# Side-chain changes in a nanobody against a DoxX family protein

The target was a DoxX family protein from Bacteroidota. Its site consisted mainly of helices and their adjoining loops, with aromatic and aliphatic side chains lying among acidic residues and lysines.

Target sequence: MNSFFSPSVKIWYEPGMTLIRIITGLFMVYHGVEVFDAKQMQEYTKWLTDLKFPSPAIMAYLGKTAEFIGGCCITLGLFTRVTVWPMILTMLGVCFGMGKGKIFYEDQHPFMFVLIGLIFFFNGPGRYSVDQALFGRK

Starting nanobody sequence: EVQLVESGGGLVQPGRSLTLSCAASGFGYGPYYYGWYRQAPGKQRELVAAILSDGIIYADSVKGRFTISRDNAKNSIYLQMNSLRPEDTALYYCAAIRYYYGLRTYWGQGTQVTVSS

A model of the two together, with the target as the first chain:
């Protein structure tokens, strides 16, 4: 008999994991839409230039584009095992490139997105996803 | 919301010192760079000093004269300005940048520093 405390029992697994995936994707889209705001992208580029980062405009646009496109795909559950990697790699770049690896302190927040991305890489997007519609068995 | 309030500006004689303070409020958990910018009349805003994750950057014109520091307990950022020159006359802005998800910039209102006989 499975009980509420049994480690093998899954509680609201499909809707719960779907909700987390969609919220995660929407967070990435929220920040990634800045790629379409030329004024904000100029401000972003200016700071990277002033702080002497290499290729400031490329860093800014590549990062925001990865957040936007990756976020859209994660939200939809489309090509999920591939599209979590733009998010993971961008957040690793934040943690170790800009933050110098302070993942137990200042860089913990972006590192949590690395962990969330890995969860969906291991697990997949679940049944409420475009991947299920395209690649799932009927 | 993030708010930055500068203080400590004023009129000083060349060669004297001045300490600027920036009180920060509304900062939540997250990674930030902190800095001081200045804007002289008719010129573009320029970086004076910044505190990064693993170091401090100074503009070449202020190296050896200015010192930026932070007091996390008071949530405050300081700029110690020594050996002031007339060309340091400017409106000084405290700035913060959240570098997670790319940069998001916050600016103070500015405090005037005038170096004159």
């Amino acid at each position: 008999m499975n009980s509420f405390f049994s480690p093998s029992v899954k509680i609201w697994y499909e809707p719960g994991m779907t909700l987390i995936r969609i919220i995660t994707g929407l967070f990435m889209v929220y920040h990634g839409v800045e790629v379409f705001d030329a004024k904000q992208m100029q401000e972003y580029t200016k700071w990277l230039t002033d702080l002497k980062f290499p290729s400031p405009a490329i860093m800014a646009y590549l990062g925001k584009t990865a957040e936007f496109i990756g976020g859209c795909c994660i939200t939809l559950g489309l090509f999920t095992r591939v599209t979590v990697w733009p998010m993971i790699l961008t957040m690793l770049g934040v943690c170790f490139g800009m933050g110098k690896g302070k993942i137990f302190y200042e860089d913990q927040h972006p590192f949590m997105f690395v962990l969330i991305g890995l969860i969906f890489f291991f697990n997949g997007p679940g049944r409420y996803s475009v991947d299920q519609a395209l690649f799932g068995r009927k | 919301e993030v708010q930055l309030v500068e203080s400590g500006g004023g009129l000083v004689q060349p060669g004297r010192s001045l300490t600027l303070s920036c009180a920060a409020s509304g900062f939540g958990y997250g990674p930030y760079y902190y800095g001081w910018y200045r804007q002289a009349p008719g010129k573009q805003r320029e970086l004076v000093a910044a505190i990064l994750s693993d170091g401090i950057i100074y503009a070449d014109s202020v190296k050896g004269r200015f010192t930026i520091s932070r007091d996390n307990a008071k949530n405050s950022i300081y700029l110690q300005m020594n050996s002031l020159r007339p060309e340091d006359t400017a409106l000084y802005y405290c700035a913060a940048i959240r570098y997670y998800y790319g940069l998001r910039t916050y600016w103070g209102q500015g405090t005037q520093v005038t170096v004159s006989s």

All structures and binding effects described here were computed, and none is an experimental measurement. Residues are numbered sequentially along each chain, not by an antibody scheme.

## 1. Ile57 to Val and Tyr101 to His

Changing binder Ile57 to Val and Tyr101 to His left predicted affinity about level with the starting design. In CDR3, histidine kept the tyrosine's contacts with target His31 and Phe113 and added hydrogen bonds to Lys64 and Glu67. In CDR2, valine met target Lys52 instead of Leu51. Hydrogen bonds lost by binder Tyr29 and Tyr37 may have offset the gains, and the starting design was retained.

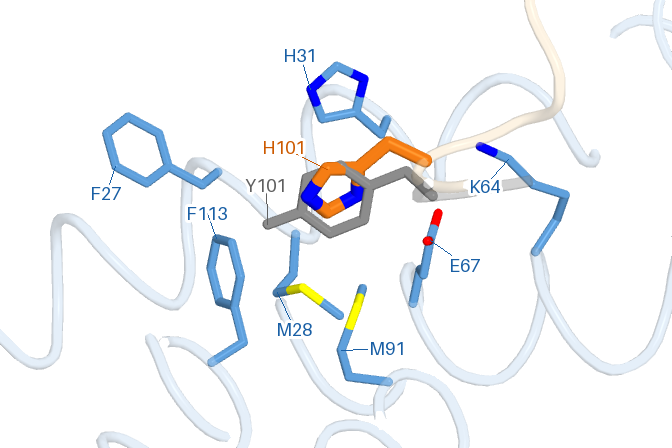
Tyr101 to His near target His31, Glu67 and Phe113, with the old side chain gray, the new one orange and target residues blue. These views use one predicted model apiece and draw its polar contacts as dashes; some don't hold up in repeat predictions, and the text doesn't count them.

## 2. Tyr29 to Gln and Leu52 to Ile

The mutant with Tyr29 to Gln and Leu52 to Ile was comparable by the score and was not kept. In CDR1, glutamine still touched target Tyr105 but lost the hydrogen bond to its backbone and the contact with Gln108. In CDR2, isoleucine preserved the hydrophobic contact with target Leu51.

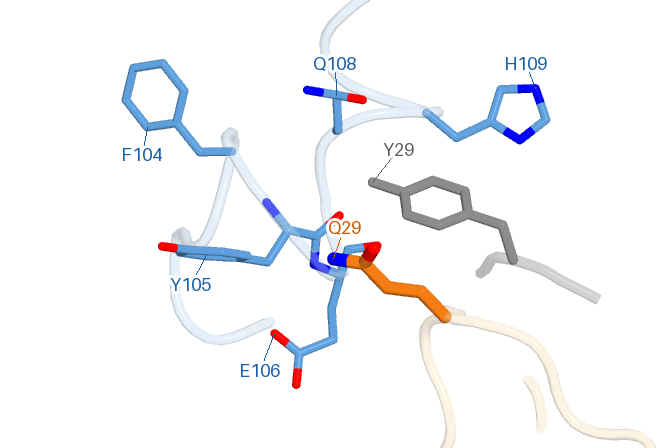
Tyr29 to Gln beside target Tyr105 and Gln108.

## 3. Ile57 to Val and Tyr99 to Lys

With Ile57 to Val and Tyr99 to Lys, the binder was predicted to bind far more weakly. Tyr99 in CDR3 had rested against target Val94, Met98 and Gly99 while hydrogen bonding to Asp107. The mutant could not be placed reliably. Since Val57 was tolerated in mutant 1, lysine was the likelier cause, perhaps because a flexible, charged chain could not replace the ring's packing.

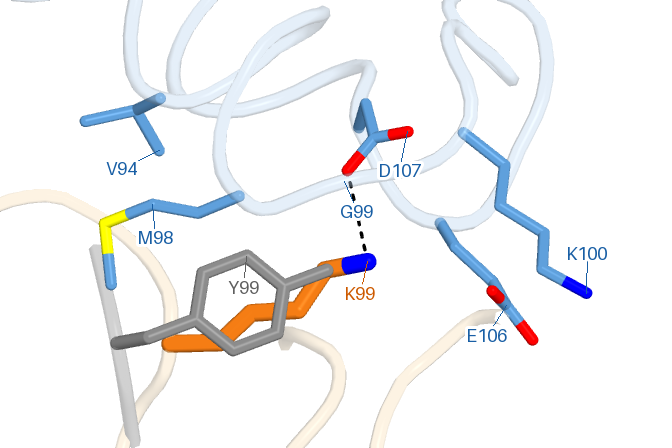
Tyr99 to Lys near target Val94, Met98 and Asp107.

## 4. Ile97 to Val and Leu103 to Phe

Predicted affinity decreased with Ile97 to Val and Leu103 to Phe, both in CDR3. Valine stayed against target Trp47, while phenylalanine kept the leucine's contacts with target Tyr44, Trp47 and Leu48 and also reached Met98. These contacts did not explain the decline, although binder Tyr29 lost its packing elsewhere.

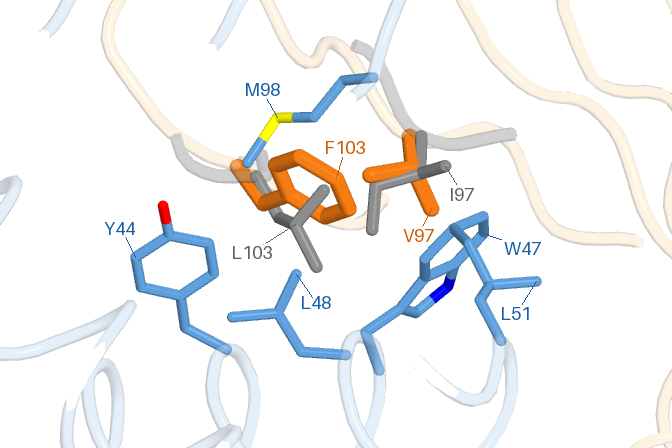
Ile97 to Val and Leu103 to Phe around target Tyr44, Trp47 and Met98.

## 5. Tyr33 to Asn and Tyr99 to Arg

Combining Tyr33 to Asn with Tyr99 to Arg put the binder far behind in the prediction. Tyr33 in CDR1 had touched target Leu51 and Phe53 and hydrogen bonded to the Met98 backbone. No dependable complex emerged, plausibly because two rings facing hydrophobic surface were removed together.

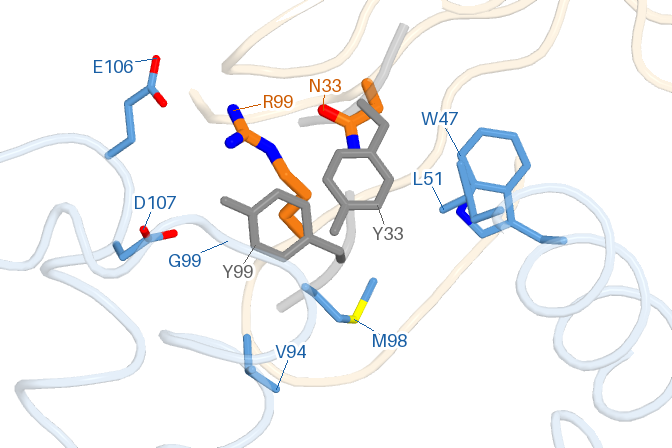
Tyr33 to Asn and Tyr99 to Arg near target Leu51, Met98 and Asp107.

## 6. Ala50 to Ser and Leu52 to Gln

The CDR2 mutant with Ala50 to Ser and Leu52 to Gln was inferior by the score. Binder Leu52 had lain against target Leu51, which the alanine only grazed. Polar replacements may have suited this nonpolar neighbor poorly, but the mutant's placement was too uncertain to tell.

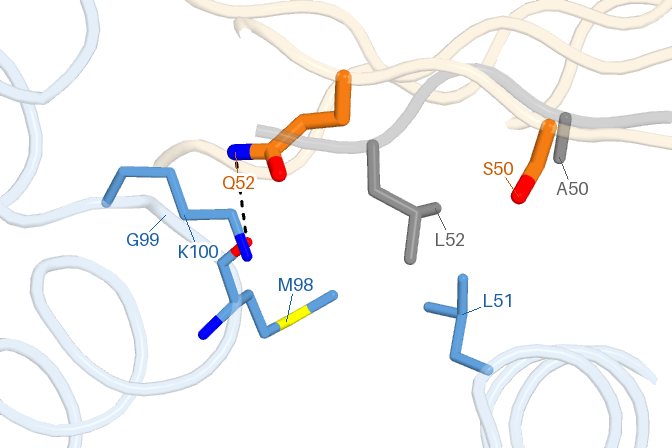
Ala50 to Ser and Leu52 to Gln near target Leu51 and Met98.

## 7. Tyr33 to Leu and Leu103 to Phe

Changing binder Tyr33 to Leu and Leu103 to Phe sharply decreased predicted affinity. No binding arrangement could be assigned with confidence. Phe103 had still allowed one in mutant 4, which suggested a cost from Leu33, whose side chain could not hydrogen bond to target Met98 as tyrosine had.

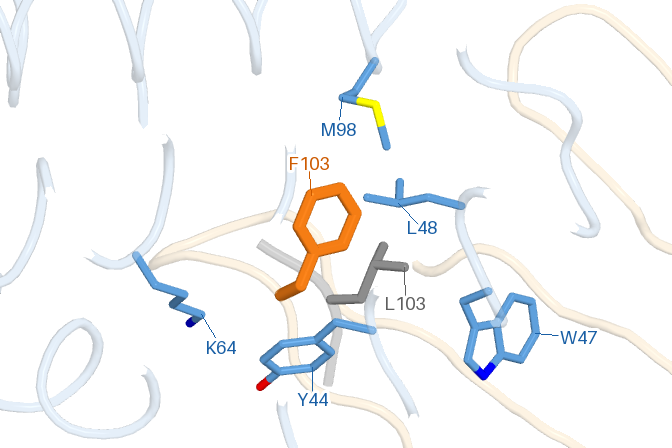
Leu103 to Phe beside target Tyr44, Trp47 and Leu48.

## 8. Gly30 to Lys and Thr105 to Trp

Gly30 to Lys in CDR1 and Thr105 to Trp in CDR3 made the binder far inferior by the score. The glycine had only brushed target Glu106, and the threonine target Glu43 and Trp47. Added bulk may have crowded the interface or altered the loops, but no reliable complex was available to show this. The starting design remained the best design so far.

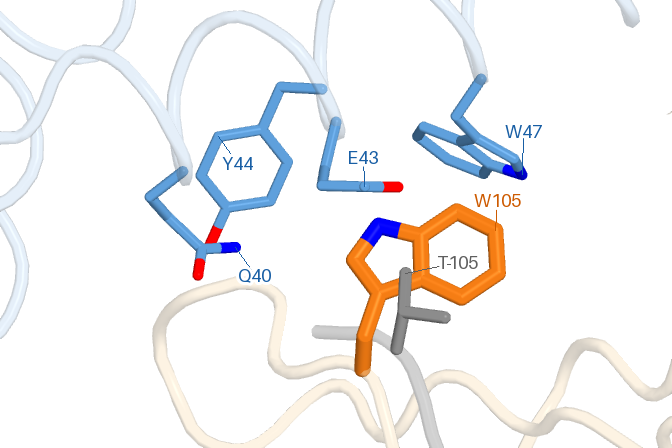
Thr105 to Trp near target Glu43 and Trp47.

## 9. Tyr101 to Pro and Gly102 to Arg

With Tyr101 to Pro and Gly102 to Arg in CDR3, the binder was predicted to bind more tightly. Glycine had made little contact, whereas arginine lay along target Tyr30 and Glu34, hydrogen bonding to the former's backbone and forming a salt bridge with the latter. Proline exchanged the tyrosine's packing against target His31 and Phe113 for a backbone hydrogen bond to His31.

The binder also shifted: its Asp60 gained a salt bridge with target Lys52, and its Tyr29 left target Tyr105 and Gln108. Arginine's reach and charge offered a plausible explanation, although neither change was tested alone. Both were carried forward.

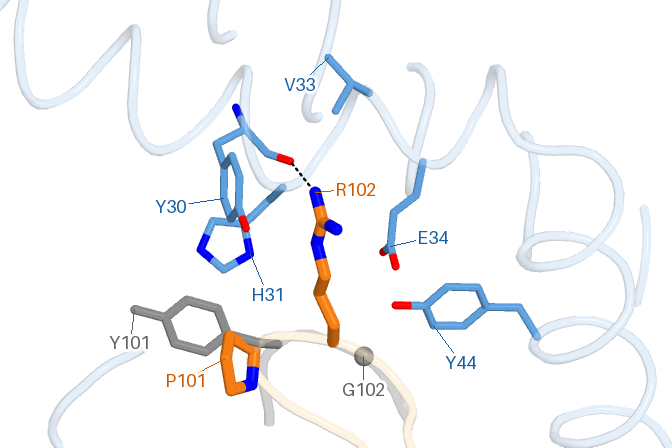
Tyr101 to Pro and Gly102 to Arg near target Tyr30, His31 and Glu34, with the old binder laid onto the new pose.

## 10. Tyr29 to Ala and Tyr33 to Gly

The mutant with Tyr29 to Ala and Tyr33 to Gly came out behind mutant 9 in the prediction. Binder Tyr29 had touched target His109, while binder Tyr33 had contacted target Trp47 and Leu51, hydrogen bonding to the former. Neither small replacement held a lasting contact, so lost CDR1 packing was a likely cause.

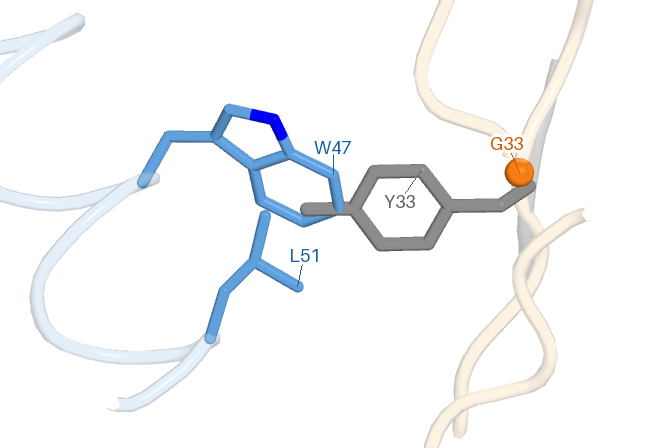
Tyr33 to Gly beside target Trp47 and Leu51.

## 11. Tyr99 to His and Leu103 to Met

Predicted affinity decreased greatly with binder Tyr99 to His and Leu103 to Met. The shorter histidine still touched target Trp47 and Met98 but lost Val94 and the hydrogen bonds to the Met98 and Gly99 backbone. Methionine kept the leucine's packing but lost a backbone hydrogen bond to target Tyr44. Either change could have contributed.

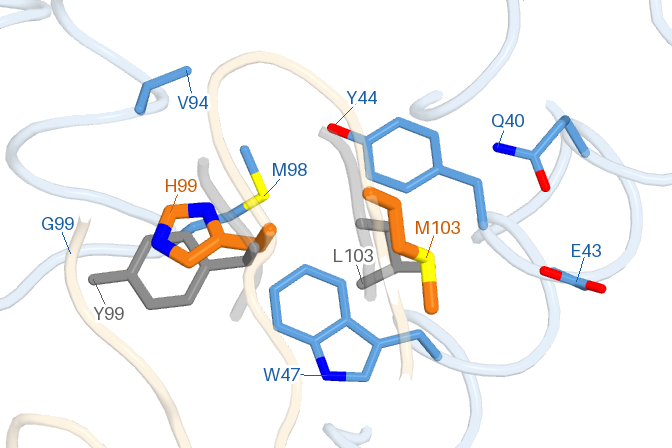
Tyr99 to His and Leu103 to Met among target Tyr44, Trp47, Val94 and Met98.

## 12. Tyr33 to Trp and Tyr34 to Phe

With Tyr33 to Trp and Tyr34 to Phe, the binder came out far ahead of mutant 9 in the prediction. Tryptophan kept the packing against target Trp47 and Leu51, reached Lys100, and hydrogen bonded to the Met98 backbone instead of Trp47. Nearby, binder Leu52 moved from target Leu51 to Gly99 and Lys100, and binder Ser53 gained a hydrogen bond to target Glu106.

Binder position 34 made no lasting contact before or after, so the larger ring at 33 was the likelier contributor, though it was not isolated. Both changes were kept in the new best design so far.

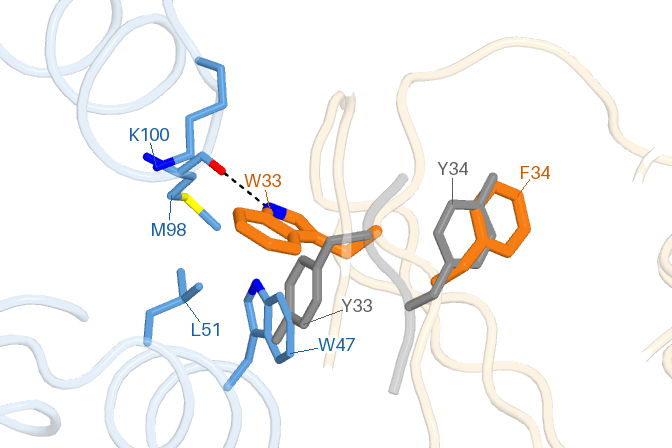
Tyr33 to Trp and Tyr34 to Phe, with target Trp47, Leu51, Met98 and Lys100.

## 13. Tyr29 to His and Pro101 to Tyr

Tyr29 to His and Pro101 to Tyr gave a binder far inferior to mutant 12 by the score. Histidine lost the contact with target His109. The restored tyrosine engaged target His31 and His109, where proline had only skimmed the surface, but neighboring binder Tyr100 lost its contact with target Met91 and its hydrogen bond to His109. In this version of the loop, the added ring may have disturbed its neighbor.

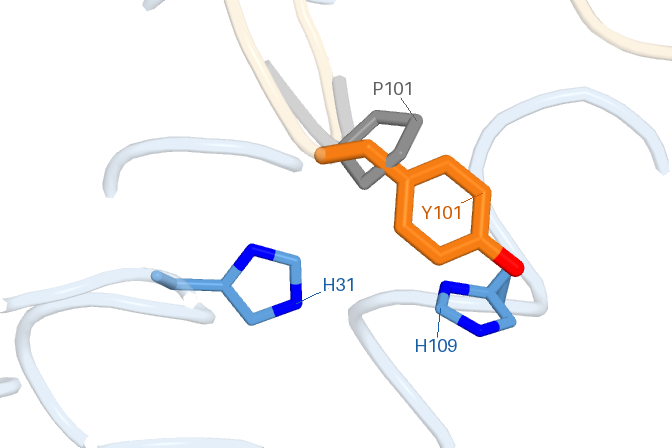
Pro101 to Tyr beside target His31 and His109.

## 14. Trp33 to Pro and Arg102 to Thr

The binder carrying Trp33 to Pro and Arg102 to Thr was predicted to bind much more weakly. Its position on the target was uncertain. Proline lacked the broad ring that had spanned target Trp47, Leu51 and Lys100, and threonine lacked the charge to pair with target Glu34, so two anchors were probably lost.

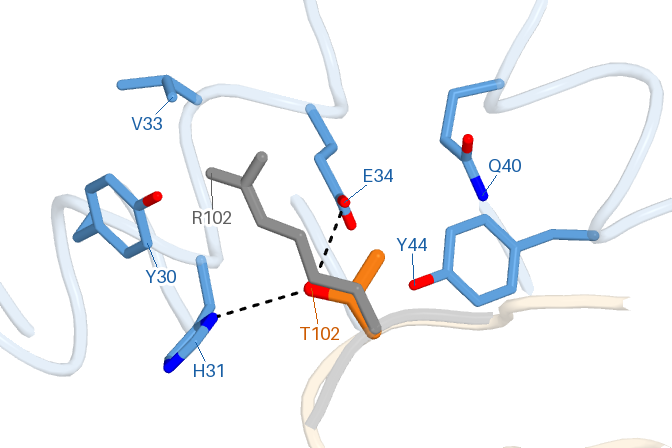
Arg102 to Thr near target Tyr30 and Glu34.

## 15. Pro31 to His and Arg102 to Val

A large decrease in predicted affinity followed Pro31 to His and Arg102 to Val. In CDR1, histidine replaced a marginal contact with a hydrogen bond to the target Glu106 backbone and packing against Pro110. Valine touched target His31 but lost the arginine's interactions with Tyr30 and Glu34, and the binder shifted. Those losses probably outweighed the new contacts.

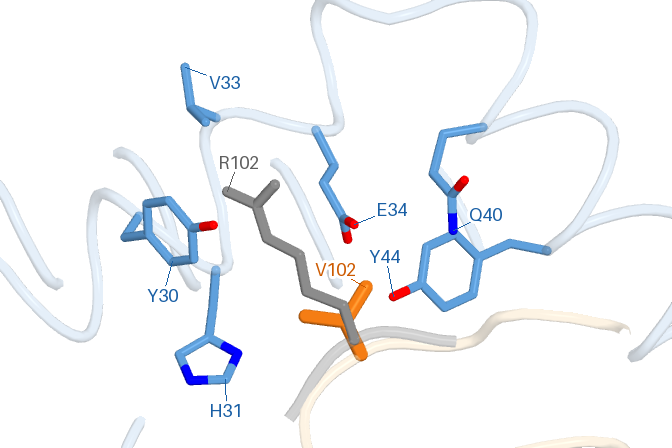
Arg102 to Val near target Tyr30, His31 and Glu34.

## 16. Leu52 to Tyr and Gly55 to Gln

Leu52 to Tyr and Gly55 to Gln in CDR2 left predicted affinity essentially unchanged and were not kept. Tyrosine retained target Gly99 and Lys100 and added Lys102 and Glu106, while glutamine settled against target Lys100. Extra contact with these flexible, charged side chains apparently brought little net benefit.

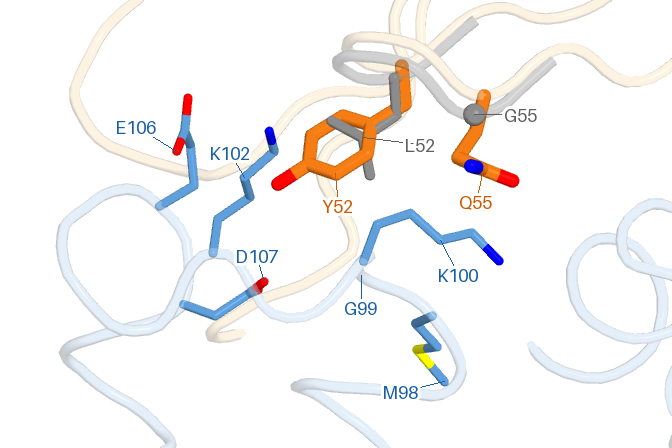
Leu52 to Tyr and Gly55 to Gln near target Lys100, Lys102 and Glu106.

## Final design and target preferences

Mutant 12 was the best overall and was predicted to bind far more tightly than the starting design. It carried Tyr33 to Trp, Tyr34 to Phe, Tyr101 to Pro and Gly102 to Arg.

Final sequence: EVQLVESGGGLVQPGRSLTLSCAASGFGYGPYWFGWYRQAPGKQRELVAAILSDGIIYADSVKGRFTISRDNAKNSIYLQMNSLRPEDTALYYCAAIRYYPRLRTYWGQGTQVTVSS

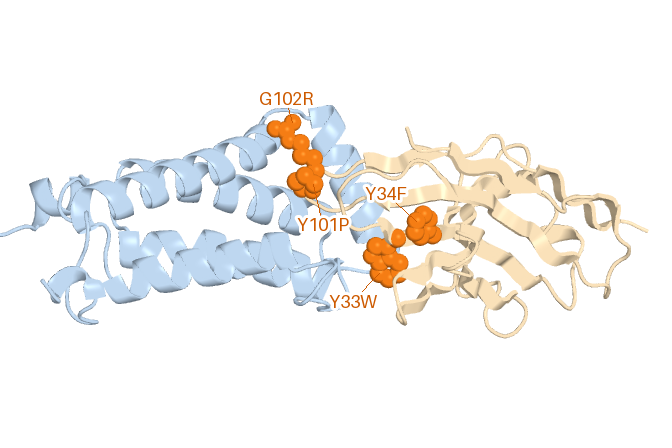
The final complex, with the target pale blue, the binder pale orange and side chains that differ from the start as orange spheres.

The predictions favored large, hydrogen-bonding aromatic residues at binder positions 33 and 99: tryptophan against target Trp47 and Leu51, and tyrosine against target Val94 and Met98. They also favored a long, positive side chain at binder position 102, where arginine, preceded by proline, reached target Glu34. In support, binder Ile97 and Leu103 supplied aliphatic packing around target Trp47, and binder Tyr100 engaged target Met91 and His109. Framework Tyr37 and Asp60 paired with target Asp50 and Lys52, respectively.

Mutants fared poorly in the predictions when they removed the ring at binder position 33, replaced Tyr99, Arg102 or Leu103, made positions 50 and 52 polar together, or enlarged 30 and 105 together. Added contacts alone did not ensure an improvement. Because every mutant carried two changes, these preferences for individual positions remain inferences.